# An antibody Fv against halobacterial CTP synthetase

The binder covers a patch of helix, strand and loop near the C-terminal end of the target sequence, which comes from the CTP synthetase of Halobacteria. Here leucines and isoleucines lie among acidic side chains and a few basic ones. Every structure below is modelled, and every effect on binding is predicted from those models rather than measured.

Target: MSEESQPTRAIVAGPDADGLGEALENEGVDVTRLDGVISRPQLEEAGIVDADLYVLTDVGQATTIPIVCDLTDEIRTVVYTEDSIPEFVKAQLDIAVDPKLLTPAIVAEELLG

Starting Fv: VH: QVQLQESGPGLVKPSETLSLTCTVSGFSVGDRLLHWVRQAPGKGLEWLGVISIYGYAYYNTPFTSRLTISVDTSKNQFSLKLSSVTAADTAVYYCARDHLGGIGHWGQGTLVTVSS VL: EIVLTQSPDFQSVTPKEKVTITCRASQSVYRYLHWYQQKPDQSPKLLIKHASRLHSGIPSRFSGSGSGTDFTLTINSLEAEDAATYYCQQSDRWSWTFGQGTKLEIK

Folding the sequences together gives this model.
Amino acid sequence: MSEESQPTRAIVAGPDADGLGEALENEGVDVTRLDGVISRPQLEEAGIVDADLYVLTDVGQATTIPIVCDLTDEIRTVVYTEDSIPEFVKAQLDIAVDPKLLTPAIVAEELLG
Amino acid sequence: QVQLQESGPGLVKPSETLSLTCTVSGFSVGDRLLHWVRQAPGKGLEWLGVISIYGYAYYNTPFTSRLTISVDTSKNQFSLKLSSVTAADTAVYYCARDHLGGIGHWGQGTLVTVSS
Amino acid sequence: EIVLTQSPDFQSVTPKEKVTITCRASQSVYRYLHWYQQKPDQSPKLLIKHASRLHSGIPSRFSGSGSGTDFTLTINSLEAEDAATYYCQQSDRWSWTFGQGTKLEIK
């Protein structure tokens, strides 16, 4: 099989209450899920350096964004939440989406396009 | 194939209402954020407003009293009505589809001239 | 209200040159800044999204950079077909505001 057909890889942090991780899986994305207290070693073990997307679904894990950006320059950082996003996180995000504006299915499709 | 196509009268009299329809294909109007943008001849792009998948419209501030954007899901269309037009409203009008804040798909545009 | 100011308004350019266009926002728009190309009598075409991500189908000679208030669109080796007007646009705060445009012409 061609290497060009490798699936997109995402790490989804938090409970995924609004379903973006599930929508990414439905699009064929290889999703690794992290929740609870997320540390640098856990991000490394989950394969963050080789991932295409880092998706934050819980602003309580917002400090993972600077950690991810320190570990890799190649990843897209995405927040999918209704909650207020701390300024230090927003400055390092590629995409921030409110679930009240776009459904997870649409966001997943747009991220892959 | 995602496509958007504007339609409506090319000539509108001052003080009347400019009414345009955008017919879309390749997706459902209820599934995306949808924009109207205009461009006066020889000028830059001016954002008019957007309508959400829930039917709420957000308008550029100068247009809030004159502009209505609406959706007709049964026809897969969305519309623009701009009331009390003047010559300053002469422009090419585009309908377009949002792509996570950027505007990824555009109609071909339709010129509307406001003239006596 | 967020105002985007582009520089320059107009530039006469030679094929194969590196061309840089800037966009300055009146307040931070973070990375929510996008670039468009518009040729005469055509619809705008999305080039760059979220400051630096190339839109699907766009040639790699186009690139974007910046965050906050200062953004740059670069065409690394200009081709004749790149003669057009270029716009930046921000999408922060439920506002889609465009810059005034930068017209590139071939010498």
């Amino acid at each position: 099989m061609s290497e060009e057909s490798q699936p997109t890889r995402a790490i989804v942090a938090g409970p995924d209450a609004d379903g973006l991780g599930e929508a990414l899986e439905n699009e064929g994305v290889d999703v690794t899920r992290l929740d609870g207290v997320i540390s640098r070693p856990q991000l490394e073990e989950a394969g963050i350096v080789d991932a295409d997307l880092y998706v934050l679904t819980d602003v309580g894990q917002a400090t993972t964004i600077p950690i991810v950006c320190d570990l890799t320059d190649e990843i897209r950082t995405v927040v999918y939440t209704e909650d207020s996003i701390p300024e230090f996180v927003k400055a390092q995000l590629d995409i921030a989406v409110d679930p009240k504006l776009l459904t997870p299915a649409i966001v997943a499709e747009e991220l892959l396009g | 194939q995602v496509q958007l196509q504007e339609s409506g009268p090319g000539l509108v009299k001052p003080s009347e209402t400019l009414s345009l329809t955008c017919t879309v294909s390749g997706f459902s109007v209820g599934d995306r954020l949808l924009h109207w943008v205009r461009q006066a001849p020889g000028k830059g792009l001016e954002w008019l407003g957007v309508i959400s998948i829930y039917g709420y419209a957000y308008y550029n501030t100068p247009f809030t009293s004159r502009l209505t954007i609406s959706v007709d899901t049964s026809k897969n269309q969305f519309s623009l009505k701009l009331s009390s037009v003047t010559a300053a409203d002469t422009a090419v009008y585009y309908c377009a589809r949002d792509h996570l804040g950027g505007i990824g798909h555009w109609g071909q545009g339709t010129l509307v001239t406001v003239s006596s | 209200e967020i105002v985007l100011t582009q520089s320059p308004d107009f530039q006469s350019v030679t094929p194969k040159e590196k061309v840089t266009i800037t966009c300055r926002a009146s307040q931070s728009v973070y990375r929510y800044l996008h670039w468009y190309q518009q040729k005469p009598d055509q619809s705008p075409k999305l080039l760059i999204k979220h400051a630096s991500r190339l839109h699907s189908g766009i040639p790699s000679r186009f690139s974007g950079s910046g965050s906050g208030t200062d953004f740059t669109l670069t065409i690394n080796s200009l081709e004749a077909e790149d003669a057009a007007t270029y716009y930046c646009q921000q999408s922060d705060r439920w506002s889609w505001t465009f810059g005034q445009g930068t017209k590139l012409e071939i010498k």

HC and LC mark the binder's heavy and light chains, numbered sequentially rather than by an antibody scheme. Each mutant is made from the template, the best design so far, and compared with it.

## The light and heavy CDR1 loops

Q: Does LC tyrosine 30 to tryptophan favour or disfavour binding?

A: It is predicted to disfavour binding. The tyrosine hydrogen-bonds to target Glu87 and rests against Glu87, Lys90 and Ala91. Tryptophan, which cannot be placed reliably, is larger and lacks the hydroxyl that probably suits this spot.

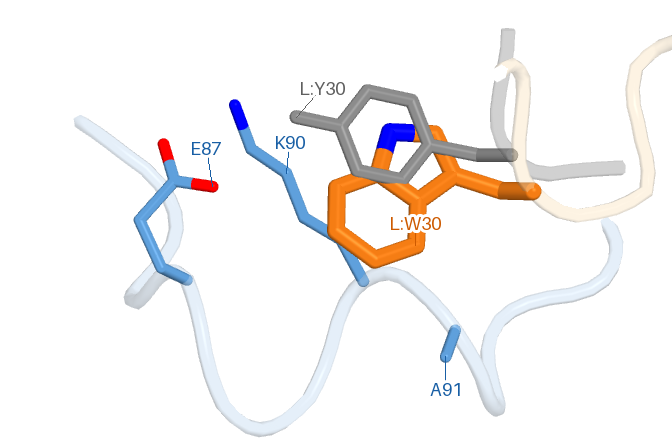
LC tyrosine 30 (gray) to tryptophan (orange), with target Glu87, Lys90 and Ala91 in blue. Only one of the repeated predictions is pictured each time, with dashes for its possible hydrogen bonds; the text goes by what most predictions agree on, which may be fewer bonds.

Q: Is HC arginine 32 to tyrosine an upgrade?

A: No, a predicted downgrade. The arginine lies against target Ile106 and forms salt bridges with Glu109 and Glu110. Tyrosine's position is uncertain, but a neutral ring cannot supply that charge pairing.

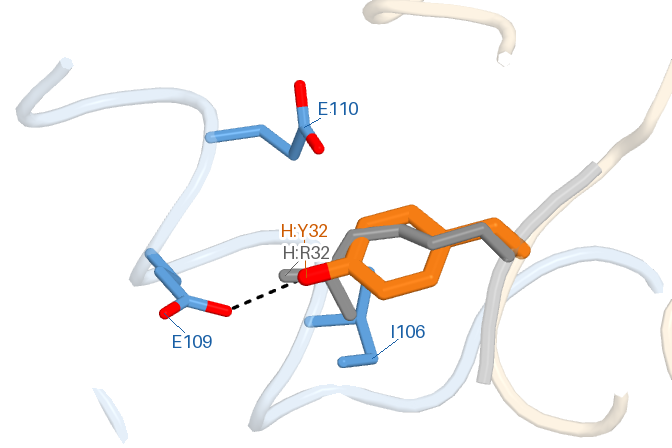
HC arginine 32 to tyrosine, near target Ile106, Glu109 and Glu110.

## The loops around the target's strand and last helix

Q: Keep, cut or indifferent: HC histidine 99 to glutamine with LC histidine 50 to glutamine?

A: Keep; predicted binding improves, and this becomes the template. LC Gln50 stays against target Ile95 and adds a hydrogen bond to Arg76. HC Gln99 still touches target Glu110 but loses histidine's hydrogen bond. New hydrogen bonds also join the HC Leu100 backbone to Glu110, and LC Arg31 to the target's Gln92 backbone. Neither change can be credited alone.

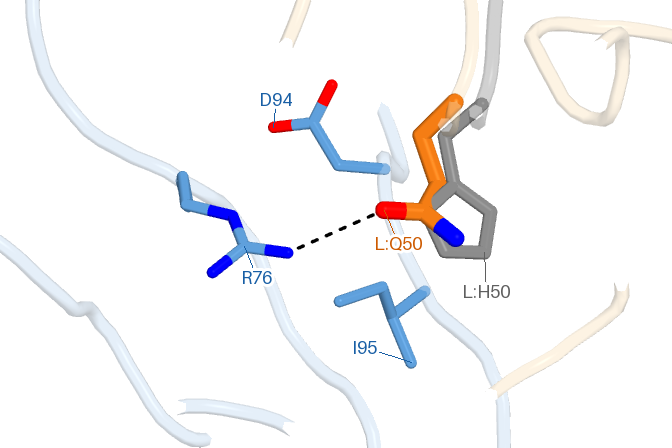
LC histidine 50 to glutamine, near target Arg76, Asp94 and Ile95.

Q: Suppose we change HC isoleucine 53 to arginine. Would that be an upgrade?

A: No, a large computed downgrade. Isoleucine sits against target Leu101. Arginine finds no dependable pose, and its charge may be a poor exchange for that nonpolar contact.

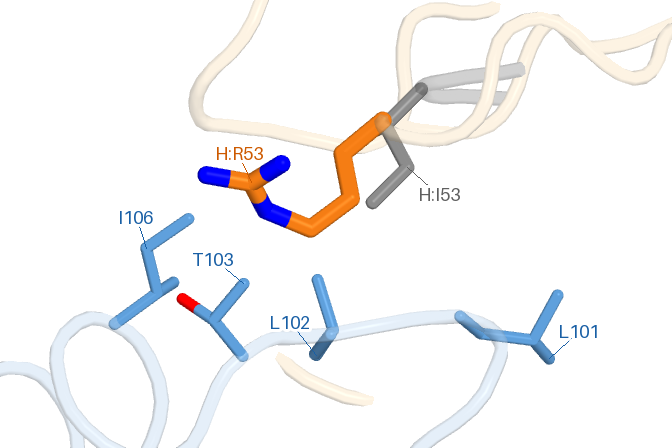
HC isoleucine 53 to arginine, near target Leu101, Leu102 and Thr103.

Q: Does LC tyrosine 30 to valine reduce the binder's hold?

A: Yes, the predicted hold falls sharply. Valine's placement is unresolved, but it cannot make tyrosine's hydrogen bond to target Glu87 and is probably too short to cover Lys90 and Ala91.

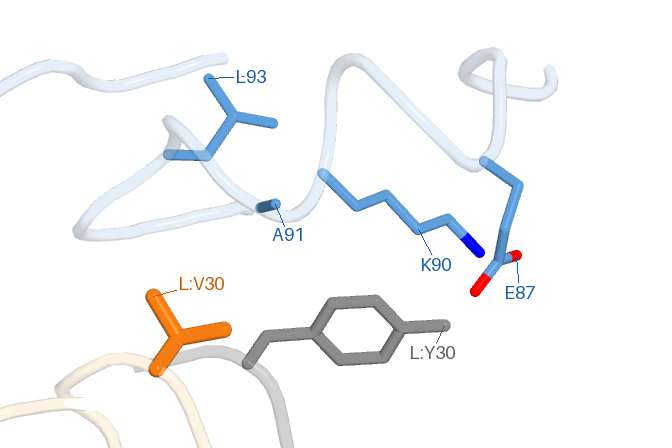
LC tyrosine 30 to valine, near target Glu87, Lys90 and Ala91.

Q: Does HC arginine 32 to glutamine with LC glutamine 50 to aspartate outperform the template?

A: No, it is predicted to underperform. Neither new residue is placed with confidence. HC Gln32 cannot form salt bridges to target Glu109 and Glu110. LC Asp50 replaces a partner of target Arg76 and may bring negative charge too near Asp94. Either could be responsible.

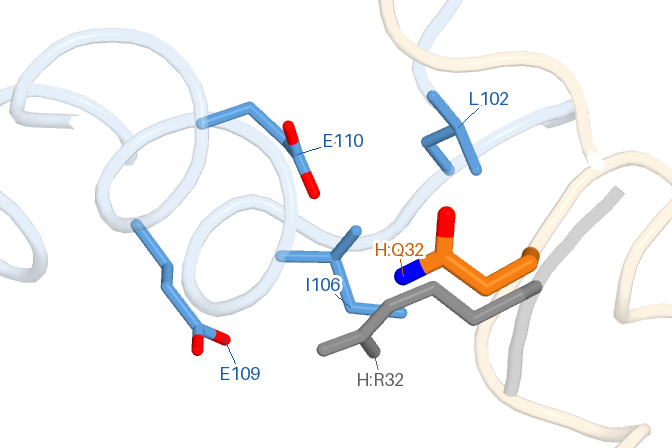
HC arginine 32 to glutamine, near target Ile106, Glu109 and Glu110.

Q: Does HC isoleucine 53 to leucine favour or disfavour binding?

A: It strongly disfavours modelled binding. Leucine is similarly nonpolar, so branching may matter beside target Leu101, though no trustworthy pose confirms this.

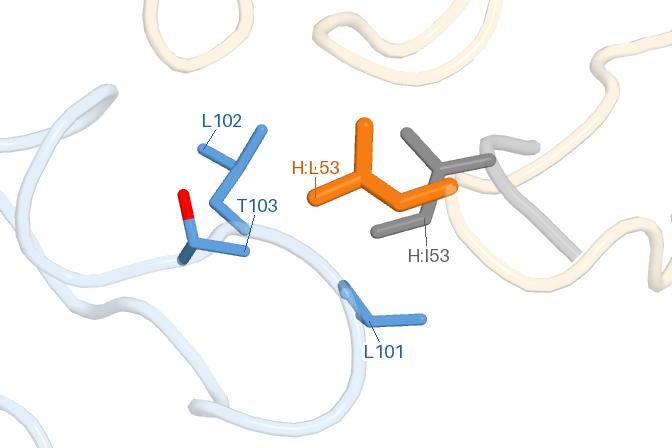
HC isoleucine 53 to leucine, near target Leu101, Leu102 and Thr103.

Q: Is HC glutamine 99 to threonine an upgrade?

A: No, a steep predicted downgrade. Glutamine leans on target Glu110. The shorter, branched threonine might fall short or distort the loop, but its geometry is unsettled.

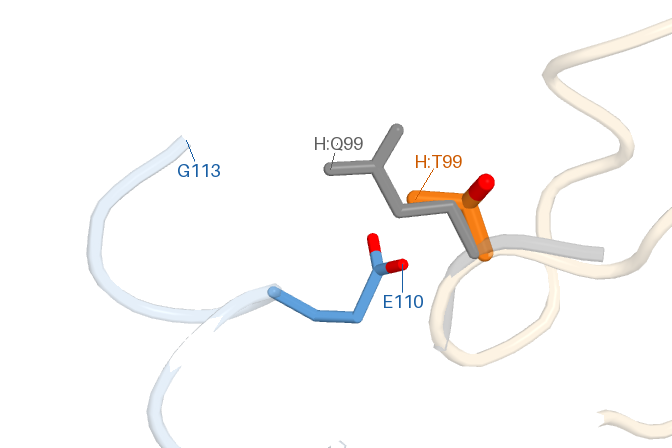
HC glutamine 99 to threonine, near target Glu110 and Gly113.

Q: Keep, cut or indifferent: LC arginine 31 to valine with LC serine 56 to asparagine?

A: Cut; computed binding worsens greatly. LC Arg31 pairs with target Asp94 and hydrogen-bonds to the Gln92 backbone, whereas LC Ser56 only grazes target Gly113. Losing the arginine is the likelier cause, although the changes come together and neither is reliably positioned.

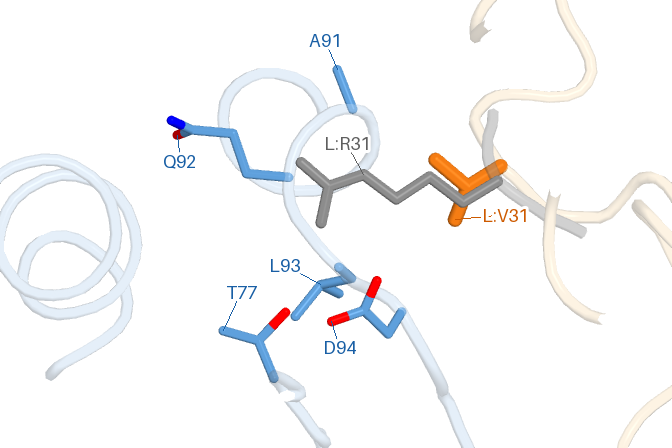
LC arginine 31 to valine, near target Gln92 and Asp94.

Q: Suppose we change LC serine 52 to lysine. Would that be an upgrade?

A: Yes, a large predicted upgrade, and the new template. Serine has no steady contact, while lysine hydrogen-bonds to the backbone of target Asp73. Its length probably supplies the reach, and its charge may suit this acidic target.

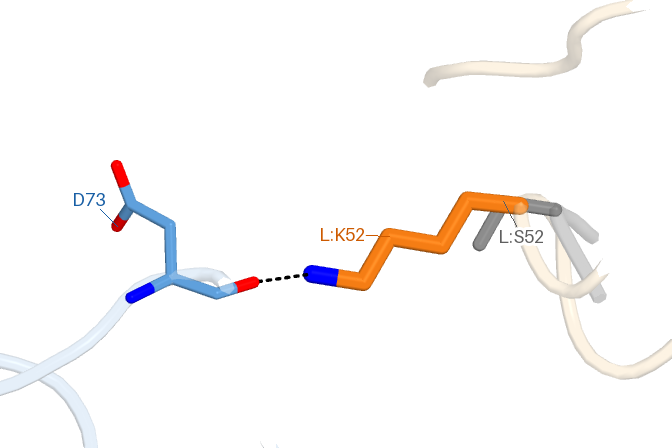
LC serine 52 to lysine, near target Asp73.

## The heavy-chain loops and light CDR2

Q: Does HC glutamine 99 to tyrosine with HC leucine 100 to tyrosine reduce the hold?

A: Yes, the expected hold is much reduced. In the template both residues touch and hydrogen-bond to target Glu110, the leucine through its backbone, and the leucine also meets target Leu111. The tyrosines have no clear pose; two rings may crowd this site.

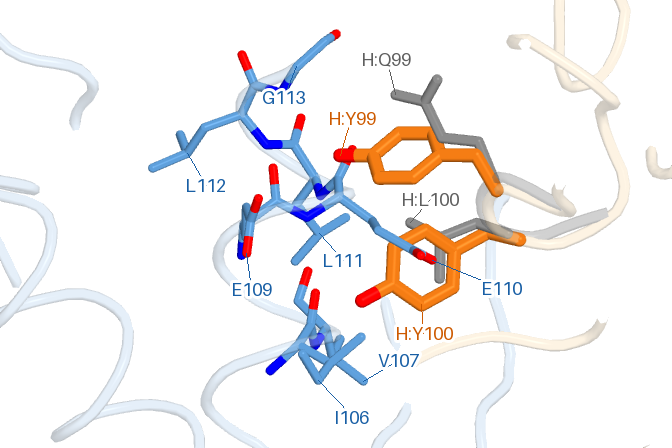
HC glutamine 99 and leucine 100 to tyrosine, laid onto the template's pose near target Glu110 and Leu111.

Q: Does HC isoleucine 53 to arginine outperform the template that now carries LC Lys52?

A: No, it underperforms in the prediction. Isoleucine contacts target Leu101 and Leu102, and arginine retains only Leu101. HC Tyr54 also loses its hydrogen bond to the target's Lys100 backbone. These losses apparently outweigh a contact gained between LC Tyr30 and target Ala91.

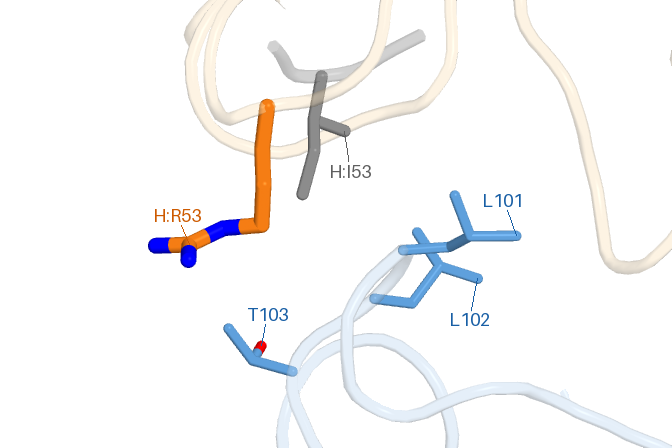
HC isoleucine 53 to arginine, near target Leu101, Leu102 and Thr103.

Q: Does HC aspartate 98 to glutamate favour or disfavour binding?

A: It favours predicted binding and joins the template. Both residues merely brush target Glu110, so direct contact does not explain the gain. The loops may settle differently: HC Leu33 now meets target Leu102 and HC Leu100 meets target Ile95, while HC Tyr54 loses its packing and hydrogen bond with target Lys100.

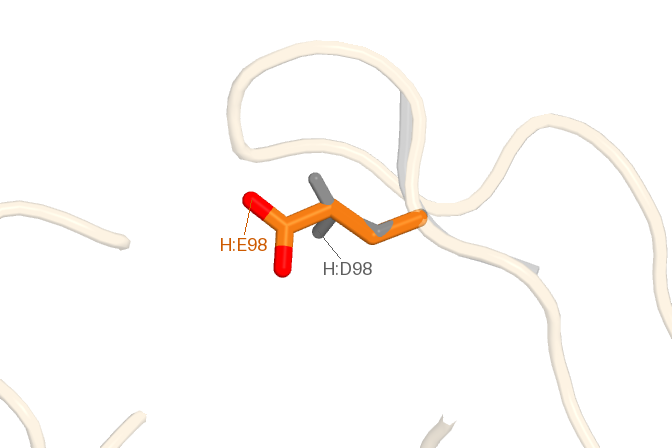
HC aspartate 98 to glutamate, with no target residue close enough to draw.

Q: Is HC arginine 32 to tyrosine with LC glutamine 50 to histidine an upgrade?

A: No, a modelled downgrade. The tyrosine touches target Ile106 and Glu110 and hydrogen-bonds to Glu109, but both salt bridges are gone. The histidine stays against target Asp94 and Ile95 without the hydrogen bond to Arg76. Packing seems not to compensate for the polar losses.

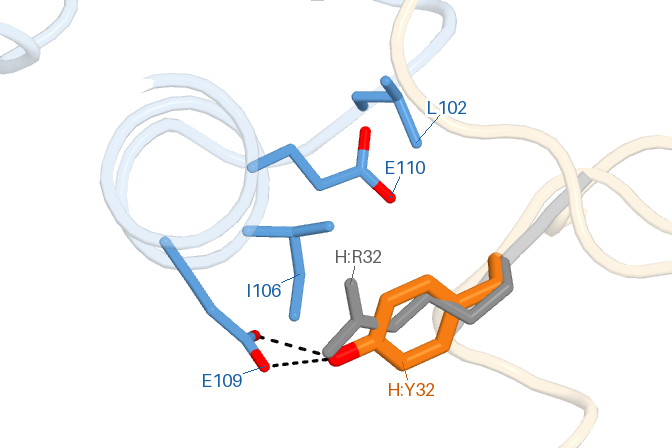
HC arginine 32 to tyrosine, near target Ile106, Glu109 and Glu110.

Q: Keep, cut or indifferent: HC arginine 32 to tyrosine alone, on this template?

A: Cut; predicted binding is far worse. No convincing pose emerges, and losing the salt bridges to target Glu109 and Glu110 is again the probable reason. The preceding mutant's decline therefore need not come from LC His50.

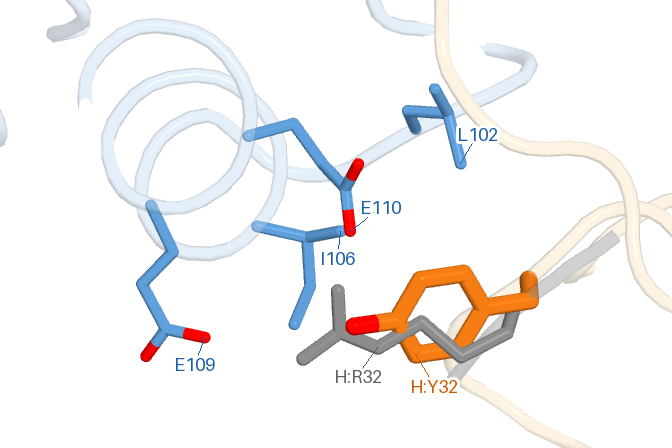
HC arginine 32 to tyrosine, near target Leu102, Ile106, Glu109 and Glu110.

Q: Suppose we change HC isoleucine 53 to arginine with HC Glu98 in place. Would that be an upgrade?

A: No, a computed downgrade. Isoleucine rests on target Leu102, while arginine only skims the stretch from Pro99 to Thr103. LC Asp92 gains a salt bridge to target Lys90, but LC Lys52 loses its hydrogen bond to target Asp73, suggesting a wider shift.

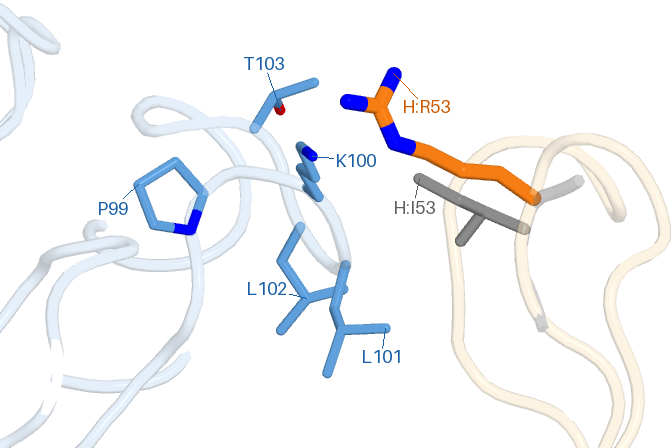
HC isoleucine 53 to arginine, along target Pro99 to Thr103.

Q: Do HC isoleucine 53 to arginine, HC tyrosine 54 to aspartate, HC glycine 55 to leucine and LC arginine 53 to threonine together reduce the hold?

A: No, the predicted hold becomes firmer, and all four enter the template. HC Arg53 now hydrogen-bonds to the target's Lys100 backbone, perhaps helped by its new neighbours, which make no steady contact themselves. LC Thr53 stays against target Arg76 and removes a close approach of two positive charges. That relief could contribute, but no change is isolated here.

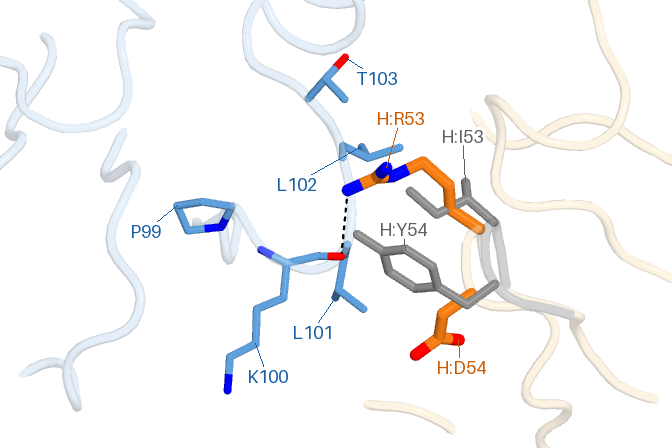
HC isoleucine 53 to arginine and tyrosine 54 to aspartate, along target Pro99 to Thr103.

Q: Does HC aspartate 31 to glutamate with HC arginine 32 to asparagine outperform the template?

A: No, it is predicted to underperform by a wide margin. HC Glu31 settles against target Ile106, but HC Asn32 scarcely reaches target Glu110 and loses both salt bridges. A new bridge from HC Arg97 to target Glu109 appears insufficient to replace them.

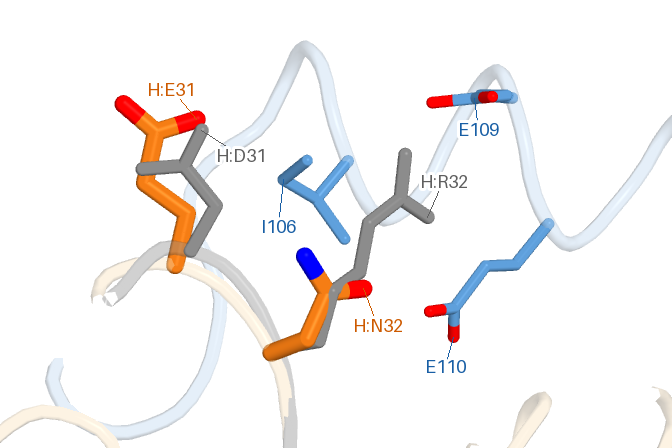
HC aspartate 31 to glutamate and arginine 32 to asparagine, near target Ile106, Glu109 and Glu110.

## The whole interface

The best design is the template produced by the four-change mutant. Relative to the start, it carries HC Arg53, Asp54, Leu55, Glu98 and Gln99, and LC Gln50, Lys52 and Thr53. Its predicted binding is far better, and its interface is modelled with confidence.

Final Fv: VH: QVQLQESGPGLVKPSETLSLTCTVSGFSVGDRLLHWVRQAPGKGLEWLGVISRDLYAYYNTPFTSRLTISVDTSKNQFSLKLSSVTAADTAVYYCAREQLGGIGHWGQGTLVTVSS VL: EIVLTQSPDFQSVTPKEKVTITCRASQSVYRYLHWYQQKPDQSPKLLIKQAKTLHSGIPSRFSGSGSGTDFTLTINSLEAEDAATYYCQQSDRWSWTFGQGTKLEIK

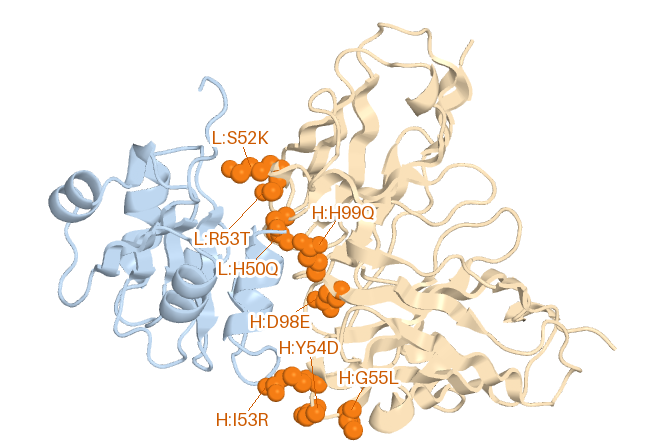
The final complex, with the target pale blue, the binder pale orange and the changed side chains as orange spheres.

The predictions favour arginines opposite the target's acids: HC Arg32 at Glu109 and Glu110, and LC Arg31 at Asp94. They also favour a tyrosine at LC 30 for target Glu87, and designs with glutamines at HC 99 and LC 50, facing target Glu110 and Arg76. Lysine is preferred at LC 52, although its hydrogen bond is not among the final contacts. Nonpolar cover comes from HC Leu33, HC Leu100 and LC Trp94, spread over target Ile95, Leu101, Leu102 and Leu111.

The predictions argue against neutral residues at HC 32, valine or tryptophan at LC 30, threonine at HC 99, paired tyrosines at HC 99 and 100, and possibly positive charge beside target Arg76. At HC 53 they favour isoleucine over either single replacement, and accept arginine only alongside other changes.